# Side-chain swaps in a minibinder against ribosomal protein uL23

The starting design is a 63-residue minibinder with two helices, and the prediction cannot say with confidence how it sits on its target, large ribosomal subunit protein uL23.

Target sequence: MGIIIKPLVTEKMTAITEKLNRFGFIVRPEANKLEIKSEIEALYNVTVVDVNTVRYSGKNKSRYTKTGLISGRTNAYKKAIVTLKEGDTIDFYSNI

Starting design: SFDEKFNEDHRMIDRAADITATLGKLSDENGFLSYKTIAAMFDRAMKALSEATDAVDEEDANQ

A model of the two together, with the target as the first chain:
Amino acid sequence: MGIIIKPLVTEKMTAITEKLNRFGFIVRPEANKLEIKSEIEALYNVTVVDVNTVRYSGKNKSRYTKTGLISGRTNAYKKAIVTLKEGDTIDFYSNI
Amino acid sequence: SFDEKFNEDHRMIDRAADITATLGKLSDENGFLSYKTIAAMFDRAMKALSEATDAVDEEDANQ
Repeated sequence: MGIIIKPLVTEKMTAITEKLNRFGFIVRPEANKLEIKSEIEALYNVTVVDVNTVRYSGKNKSRYTKTGLISGRTNAYKKAIVTLKEGDTIDFYSNI
Repeated sequence: SFDEKFNEDHRMIDRAADITATLGKLSDENGFLSYKTIAAMFDRAMKALSEATDAVDEEDANQ
């Protein structure tokens, strides 16, 4: 199952990617660091030395039931900041 | 609510990224900080923010 949704290519993250060689991704909220590391290494043929994740819950109002509120995390996502081995890089702007 | 507070806490990644990008631009212009030092500051900020997420992720992975 693909857990990486899209690269995080905002103006500020682009500067960090170019200057520091750290790469951001939007991933599924259920993904953990090991899954993210494995998928990125397989997709881009790079070595990942560190992954930092932050969970965004998004909107939590999508599941009002008659018996009670179950927190629905529709639009929830996770940001992952990936650090690559020195010398490795990922180019978001080429053909991918 | 808890979800709103959690989301506000995690916006700190975007703020840390903004601060780090600003420091990198100043390093280009002035040379006071190396990019290695700026990267270490960014990594330390990301790690601090990631620790709360790590606890939840480790719990989920052990299920």

Every structure and outcome here is computed, so each verdict rests on a prediction and none on an experiment. Each design is compared with its parent, the best design up to that point, and a swap is carried forward only if its design comes out ahead.

## p.Tyr35Leu

Binder Tyr35, in helix 2, becomes leucine; the parent's uncertain placement leaves the tyrosine's contacts unknown. Predicted binding is essentially unchanged. The binder still has no reliable position, so there are no contacts to interpret.

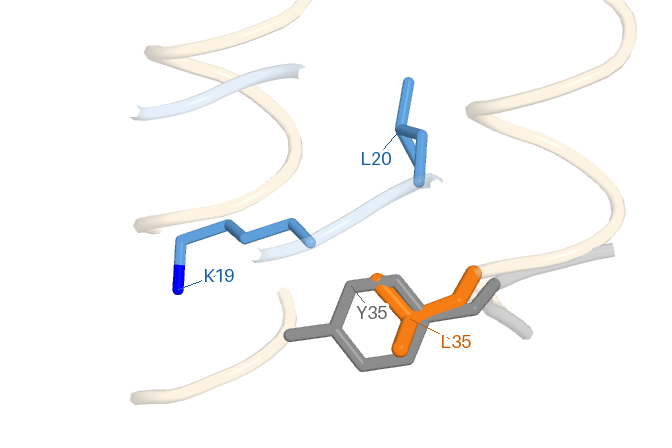
The p.Tyr35Leu swap, with the old side chain in gray, the new one in orange, and target Lys19 and Leu20 in blue. Only one of the repeated predictions is pictured each time, with dashes for its possible hydrogen bonds; the text counts only contacts that most of the models share.

## p.Ala17Ile

In helix 1, binder Ala17, also without assignable contacts, becomes isoleucine. The design comes out ahead in the prediction and becomes the parent. Ile17 rests against Lys12, Met13 and Ile16 on a target helix. Its branched hydrocarbon probably supplies a nonpolar anchor that a lone methyl group cannot.

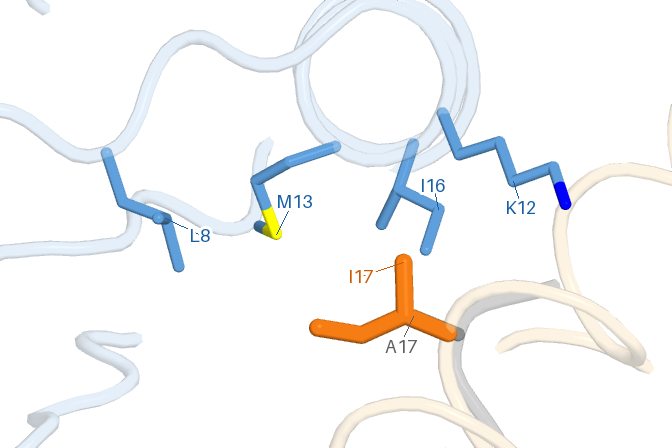
The p.Ala17Ile swap with target Leu8, Lys12, Met13 and Ile16.

## p.Asp60Glu

Binder Asp60, late in helix 2, forms a salt bridge with target Arg55 and is lengthened to glutamate. Predicted affinity rises, and the swap is kept. The bridge persists, while binder Ile13 leaves target Lys79 and binder Ser50 loses its hydrogen bonds to the target. Extra reach may ease the charge pairing, but the contacts do not clearly explain the gain.

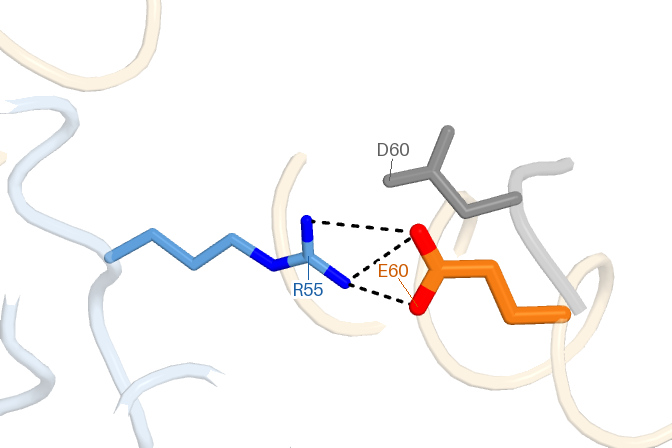
The p.Asp60Glu swap beside target Arg55.

## p.Gly24Ile/p.Asp57Glu

Binder Gly24, which grazes target Lys19 from helix 1, becomes isoleucine. Binder Asp57, paired with target Arg55 and Lys78 from helix 2, becomes glutamate. Together the swaps are predicted to stabilize the complex, and both are carried forward.

Ile24 covers target Ile16, Lys19 and Leu20, while Glu57 bridges only to target Lys78. Binder Ser50 regains its hydrogen bonds, although binder Lys47 and Thr53 lose contacts. Added nonpolar burial is a plausible cause, but neither swap is tested alone.

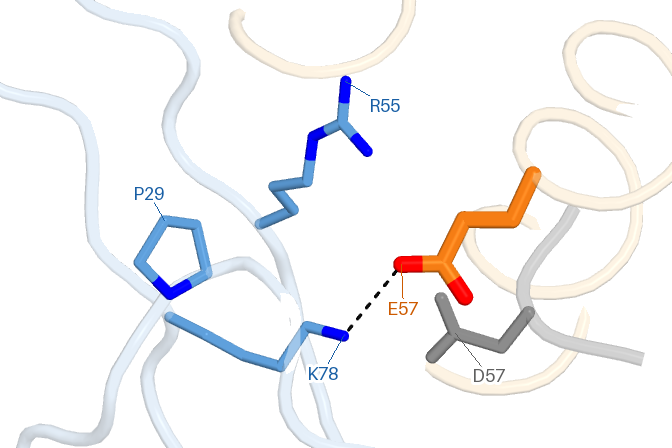
The p.Asp57Glu swap with target Pro29, Arg55 and Lys78, the old binder superimposed on the new pose.

## p.Tyr35Glu

Glutamate replaces binder Tyr35, which now lies against target Lys19 and Leu20. Predicted affinity holds about level, and the parent stays. Glu35 only brushes those residues, suggesting that the ring's contact contributes little.

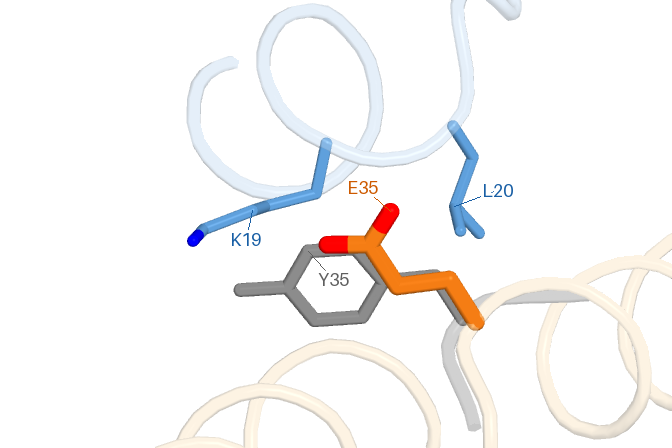
The p.Tyr35Glu swap near target Lys19 and Leu20.

## p.Asn7His

Binder Asn7, in helix 1, touches target Tyr56 and hydrogen-bonds to the backbone of the target loop at Ser57 and Gly58. With histidine here, predicted binding is reduced. His7 still meets the tyrosine but makes neither bond, and binder Asp3 and Phe6 lose contacts too. The compact amide seems to fit the loop's backbone in a way the ring cannot.

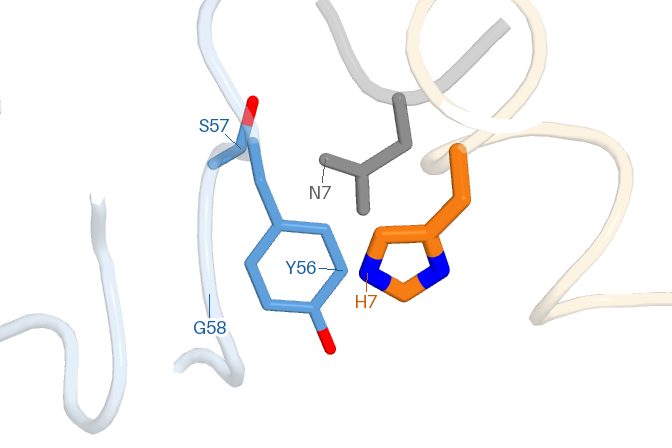
The p.Asn7His swap with target Tyr56, Ser57 and Gly58.

## p.Phe42Trp

Binder Phe42, nestled against target Ile16, Arg22 and Ile81 from helix 2, grows to tryptophan. The design roughly ties with its parent in the prediction and is set aside. Trp42 keeps those partners and adds target Met13, while binder His10 gains target Val54 and Arg55. The site apparently has room for a larger ring, but additional contacts need not bring a benefit.

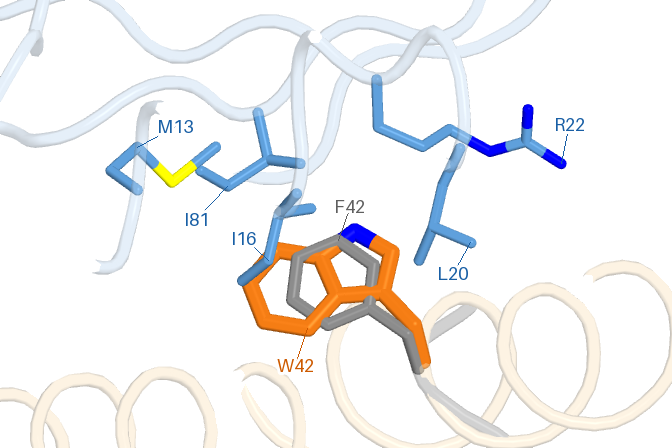
The p.Phe42Trp swap among target Met13, Ile16, Leu20, Arg22 and Ile81.

## p.Asn7His/p.Met46Ile

Histidine again replaces the loop-binding Asn7 of the binder, and isoleucine replaces its Met46, which contacts target Asn52 and Ile81 from helix 2. This design comes out behind in the prediction. Ile46 retains both partners, but His7 has no lasting contact. Since p.Asn7His alone causes a similar setback, it could account for this one.

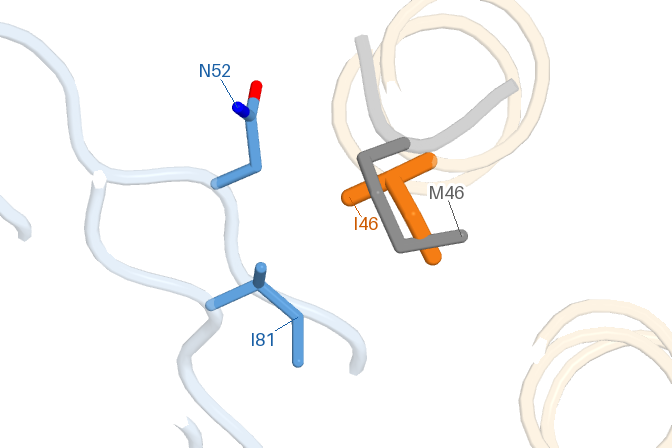
The p.Met46Ile swap with target Asn52 and Ile81.

## p.Asp3Asn

Binder Asp3, early in helix 1, touches target Ser57 and forms a salt bridge with target Arg73. Swapping it for neutral asparagine leaves predicted binding about the same. Asn3 stays against both residues without the bridge, so that charge pair appears dispensable.

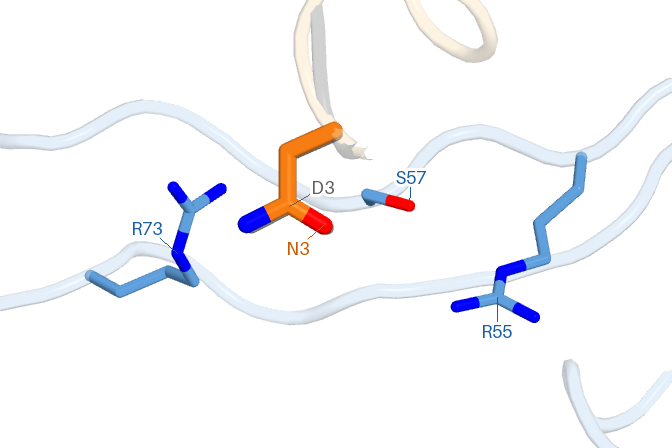
The p.Asp3Asn swap near target Arg55, Ser57 and Arg73.

## p.Leu49Lys

Binder Leu49, in helix 2, makes only glancing contact with target Thr53 and Val54, and becomes lysine. Predicted affinity falls sharply. Lys49 has equally little contact, yet binder Asp3 and Phe6 lose interactions from the other helix. Leucine may support the packing between the binder's helices, where a charge would be costly to bury.

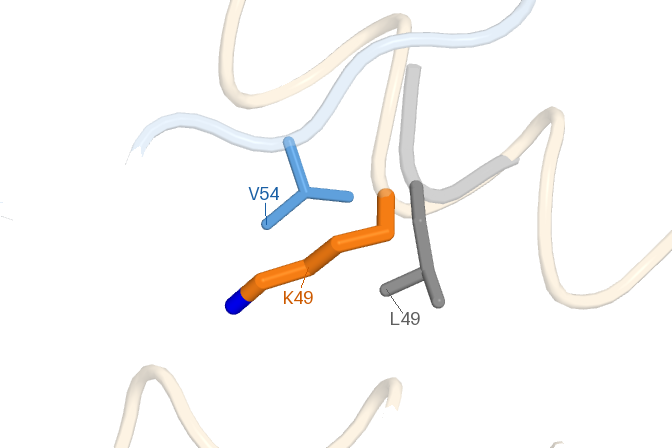
The p.Leu49Lys swap beside target Val54.

## p.Asp28Trp/p.Met46Asn

Binder Asp28, salt-bridged to target Lys19 from helix 1, becomes tryptophan. Binder Met46, against target Asn52 and Ile81, becomes asparagine. The pair is predicted to destabilize the complex greatly, and the binder can no longer be placed reliably. A bulky ring replacing a charge pair, a polar amide at a partly nonpolar site, or both could be responsible.

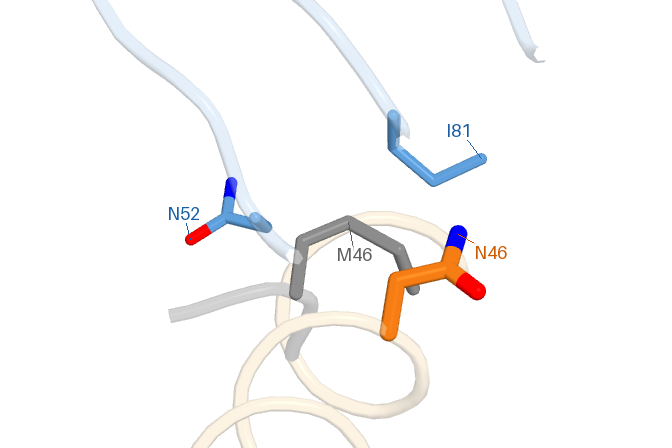
The p.Met46Asn swap with target Asn52 and Ile81.

## p.Ile13Ala

Binder Ile13, in helix 1, contacts Val54 and Ile81 on the target's strands and is shortened to alanine. Predicted binding is greatly improved, making this design the parent. Ala13 touches only target Val54, while binder His10, a turn away, gains contact with target Val54 and Arg55. The likely reason is steric: removing bulk may let the helix settle more snugly onto the strands.

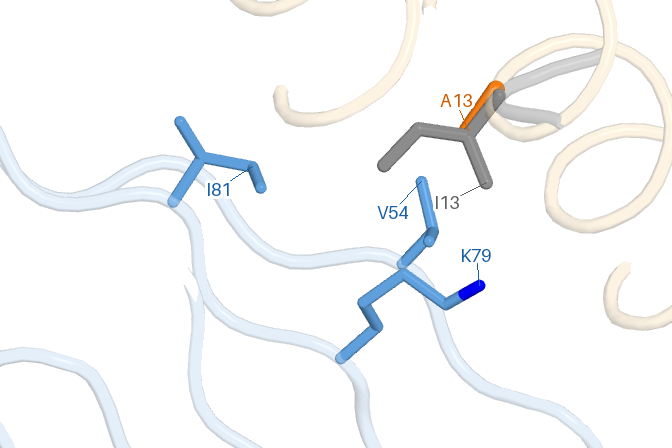
The p.Ile13Ala swap with target Val54, Lys79 and Ile81.

## p.Leu49Val

Valine replaces binder Leu49, which still only skims target Thr53 and Val54. The design falls behind in the prediction. Val49 does meet target Val54, but binder Asp3, Asn7 and Glu57 lose polar interactions with target Ser57, Gly58 and Arg55, respectively. As with lysine, disturbed internal support is plausible, since valine is shorter than leucine and less suited to a helix.

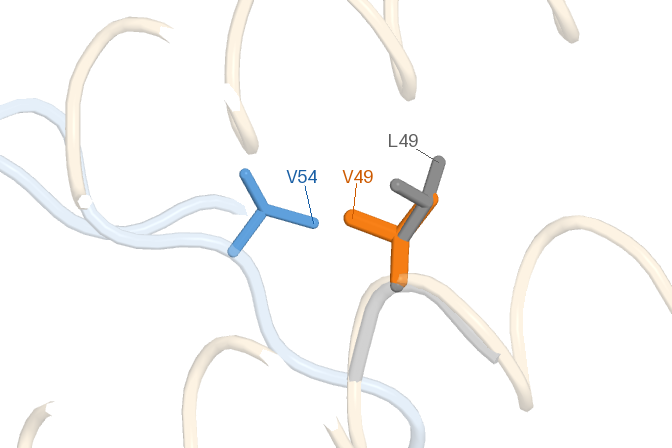
The p.Leu49Val swap beside target Val54.

## p.Ala39Gln

Binder Ala39, touching target Leu20 from helix 2, becomes glutamine. No clear change in predicted affinity follows, so alanine stays. Gln39 lies along target Leu20 and Arg22, hydrogen-bonding to the leucine's backbone and to the arginine. These bonds may only repay the cost of ordering a flexible side chain and stripping away its water.

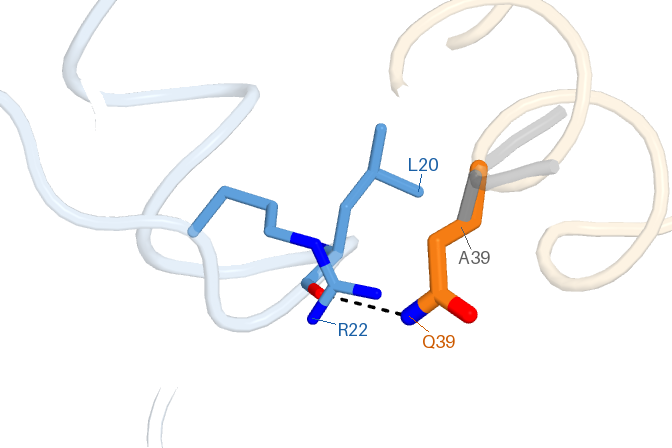
The p.Ala39Gln swap with target Leu20 and Arg22.

## p.His10Asp

Binder His10, in helix 1, sits among target Val54, Arg55, Tyr56, Tyr77 and Lys79, with a hydrogen bond to Tyr77. Swapping it for aspartate greatly reduces predicted binding. Asp10 holds only target Tyr56, through contact and a backbone hydrogen bond. Binder Asp14 also gains a bond to that tyrosine, but binder Asp3 and Asn7 lose contacts. A short carboxylate probably cannot fill the space that the ring occupies.

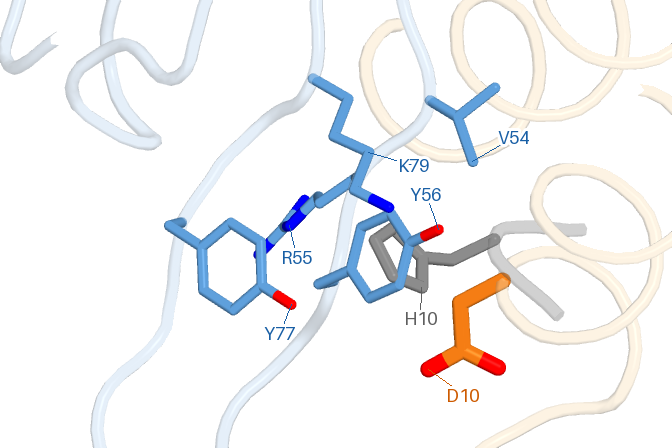
The p.His10Asp swap among target Val54, Arg55, Tyr56, Tyr77 and Lys79.

## p.Ile38Gly

Binder Ile38, in helix 2, scarcely reaches target Leu20 and becomes glycine. The swap is predicted to destabilize the complex. Gly38 remains marginal to the interface; binder Tyr35 loses target Leu20, and binder Asp28 gains a bridge to target Lys19. These shifts explain little, and glycine more likely acts by loosening the helix.

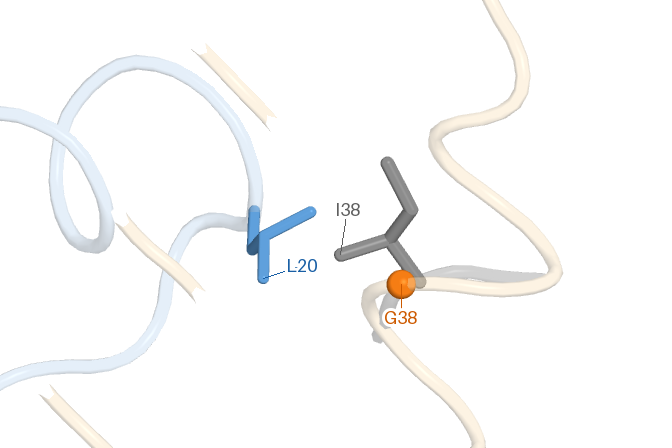
The p.Ile38Gly swap near target Leu20.

## p.Phe6Asp/p.Tyr35Trp

Binder Phe6, lying against target Arg55 and Ser57 from helix 1, becomes aspartate. Binder Tyr35, against target Lys19 and Leu20, becomes tryptophan. The design comes out far behind in the prediction.

Asp6 gains a salt bridge to target Arg55 and a hydrogen bond to target Ser57, which loses its bond to binder Asp3. Trp35 keeps only target Lys19. The earlier tolerance at position 35 points toward loss of the phenyl ring as the cause, though the swaps are not separated.

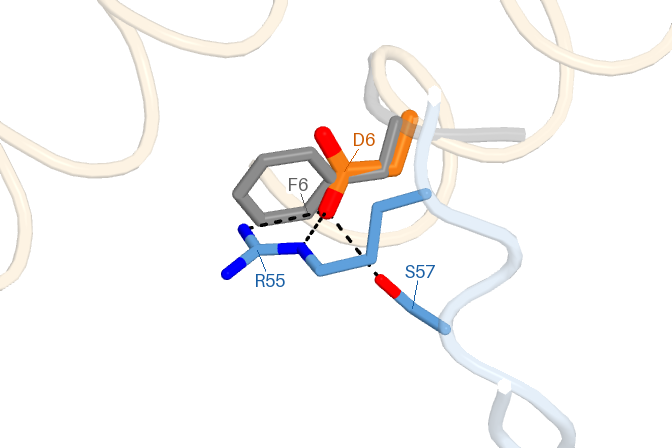
The p.Phe6Asp swap with target Arg55 and Ser57.

## p.Ser50Leu/p.Glu57Asp

Binder Ser50, in helix 2, touches target Asn52 and hydrogen-bonds to target Lys33 and the backbone of target Thr53. It becomes leucine, while binder Glu57, paired in this parent with target Arg55 and Lys78, returns to aspartate. Predicted affinity falls steeply.

The binder shifts on the target, leaving Leu50 against target Thr53 and Asp57 without a steady partner. Binder Asp3 and Phe6 also lose contacts. Leucine's side chain cannot hydrogen-bond and aspartate has less reach, so either swap may contribute.

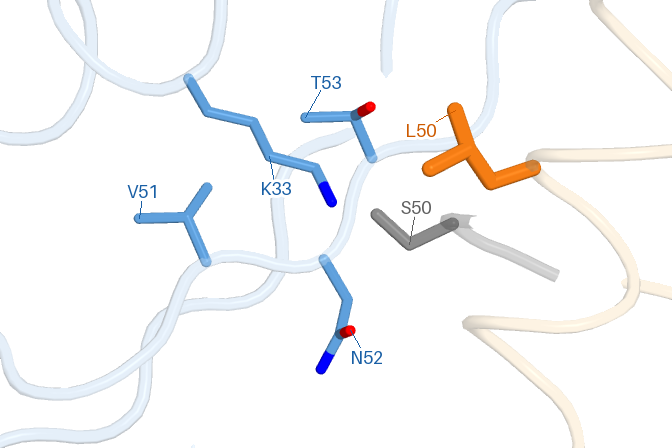
The p.Ser50Leu swap with target Lys33, Val51, Asn52 and Thr53.

## The design with p.Ile13Ala/p.Ala17Ile/p.Gly24Ile/p.Asp57Glu/p.Asp60Glu

The best design of the series carries these five swaps. It comes out far ahead of the start in the prediction, and its interface is modelled with confidence.

Final sequence: SFDEKFNEDHRMADRAIDITATLIKLSDENGFLSYKTIAAMFDRAMKALSEATDAVEEEEANQ

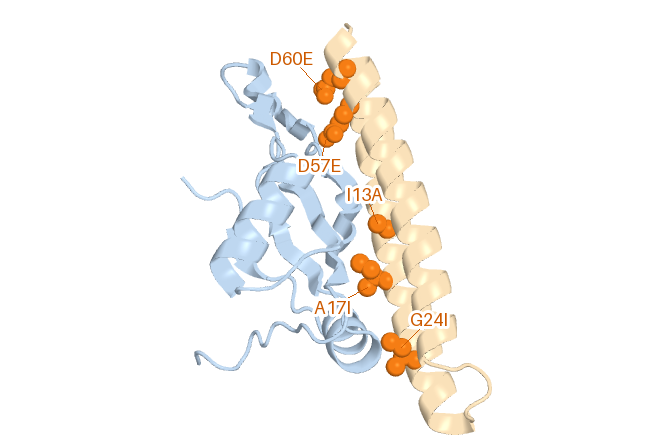
The final complex, with the target in pale blue, the binder in pale orange, and side chains that differ from the start as orange spheres.

## What uL23 wants from a binder

Along the target helix from Lys12 to Leu20, the predictions favor nonpolar side chains. Binder Ile17 has the most direct support, with Ile24, introduced in a paired swap, and Phe42 extending the patch. Tryptophan serves about as well at position 42, while binder positions 35 and 39 tolerate the single swaps tried.

Against the target's strands and adjoining loop, the predictions favor a close fit: a small residue at binder position 13, histidine at 10, and asparagine at 7 to bond with the backbone. Paired swaps suggest, less firmly, keeping an aromatic ring at binder position 6, a nonpolar side chain at 46 and a small hydroxyl-bearing one at 50.

Acidic binder residues meet the target's positive charges in the modelled complex. Glutamate is favored over aspartate at position 60, opposite target Arg55, and possibly at 57, opposite target Arg55 and Lys78. Binder Asp14, Asp18, Asp43 and Asp54 pair with target Lys79, Lys12, Arg22 and Lys33, respectively, though their contributions are untested.

The predictions disfavor isoleucine's bulk at binder position 13, histidine at 7, and aspartate in place of the ring at 10 and probably at 6. They also favor leaving binder Ile38 and Leu49 alone: both make little contact with the target, yet they appear to hold the binding surface in shape.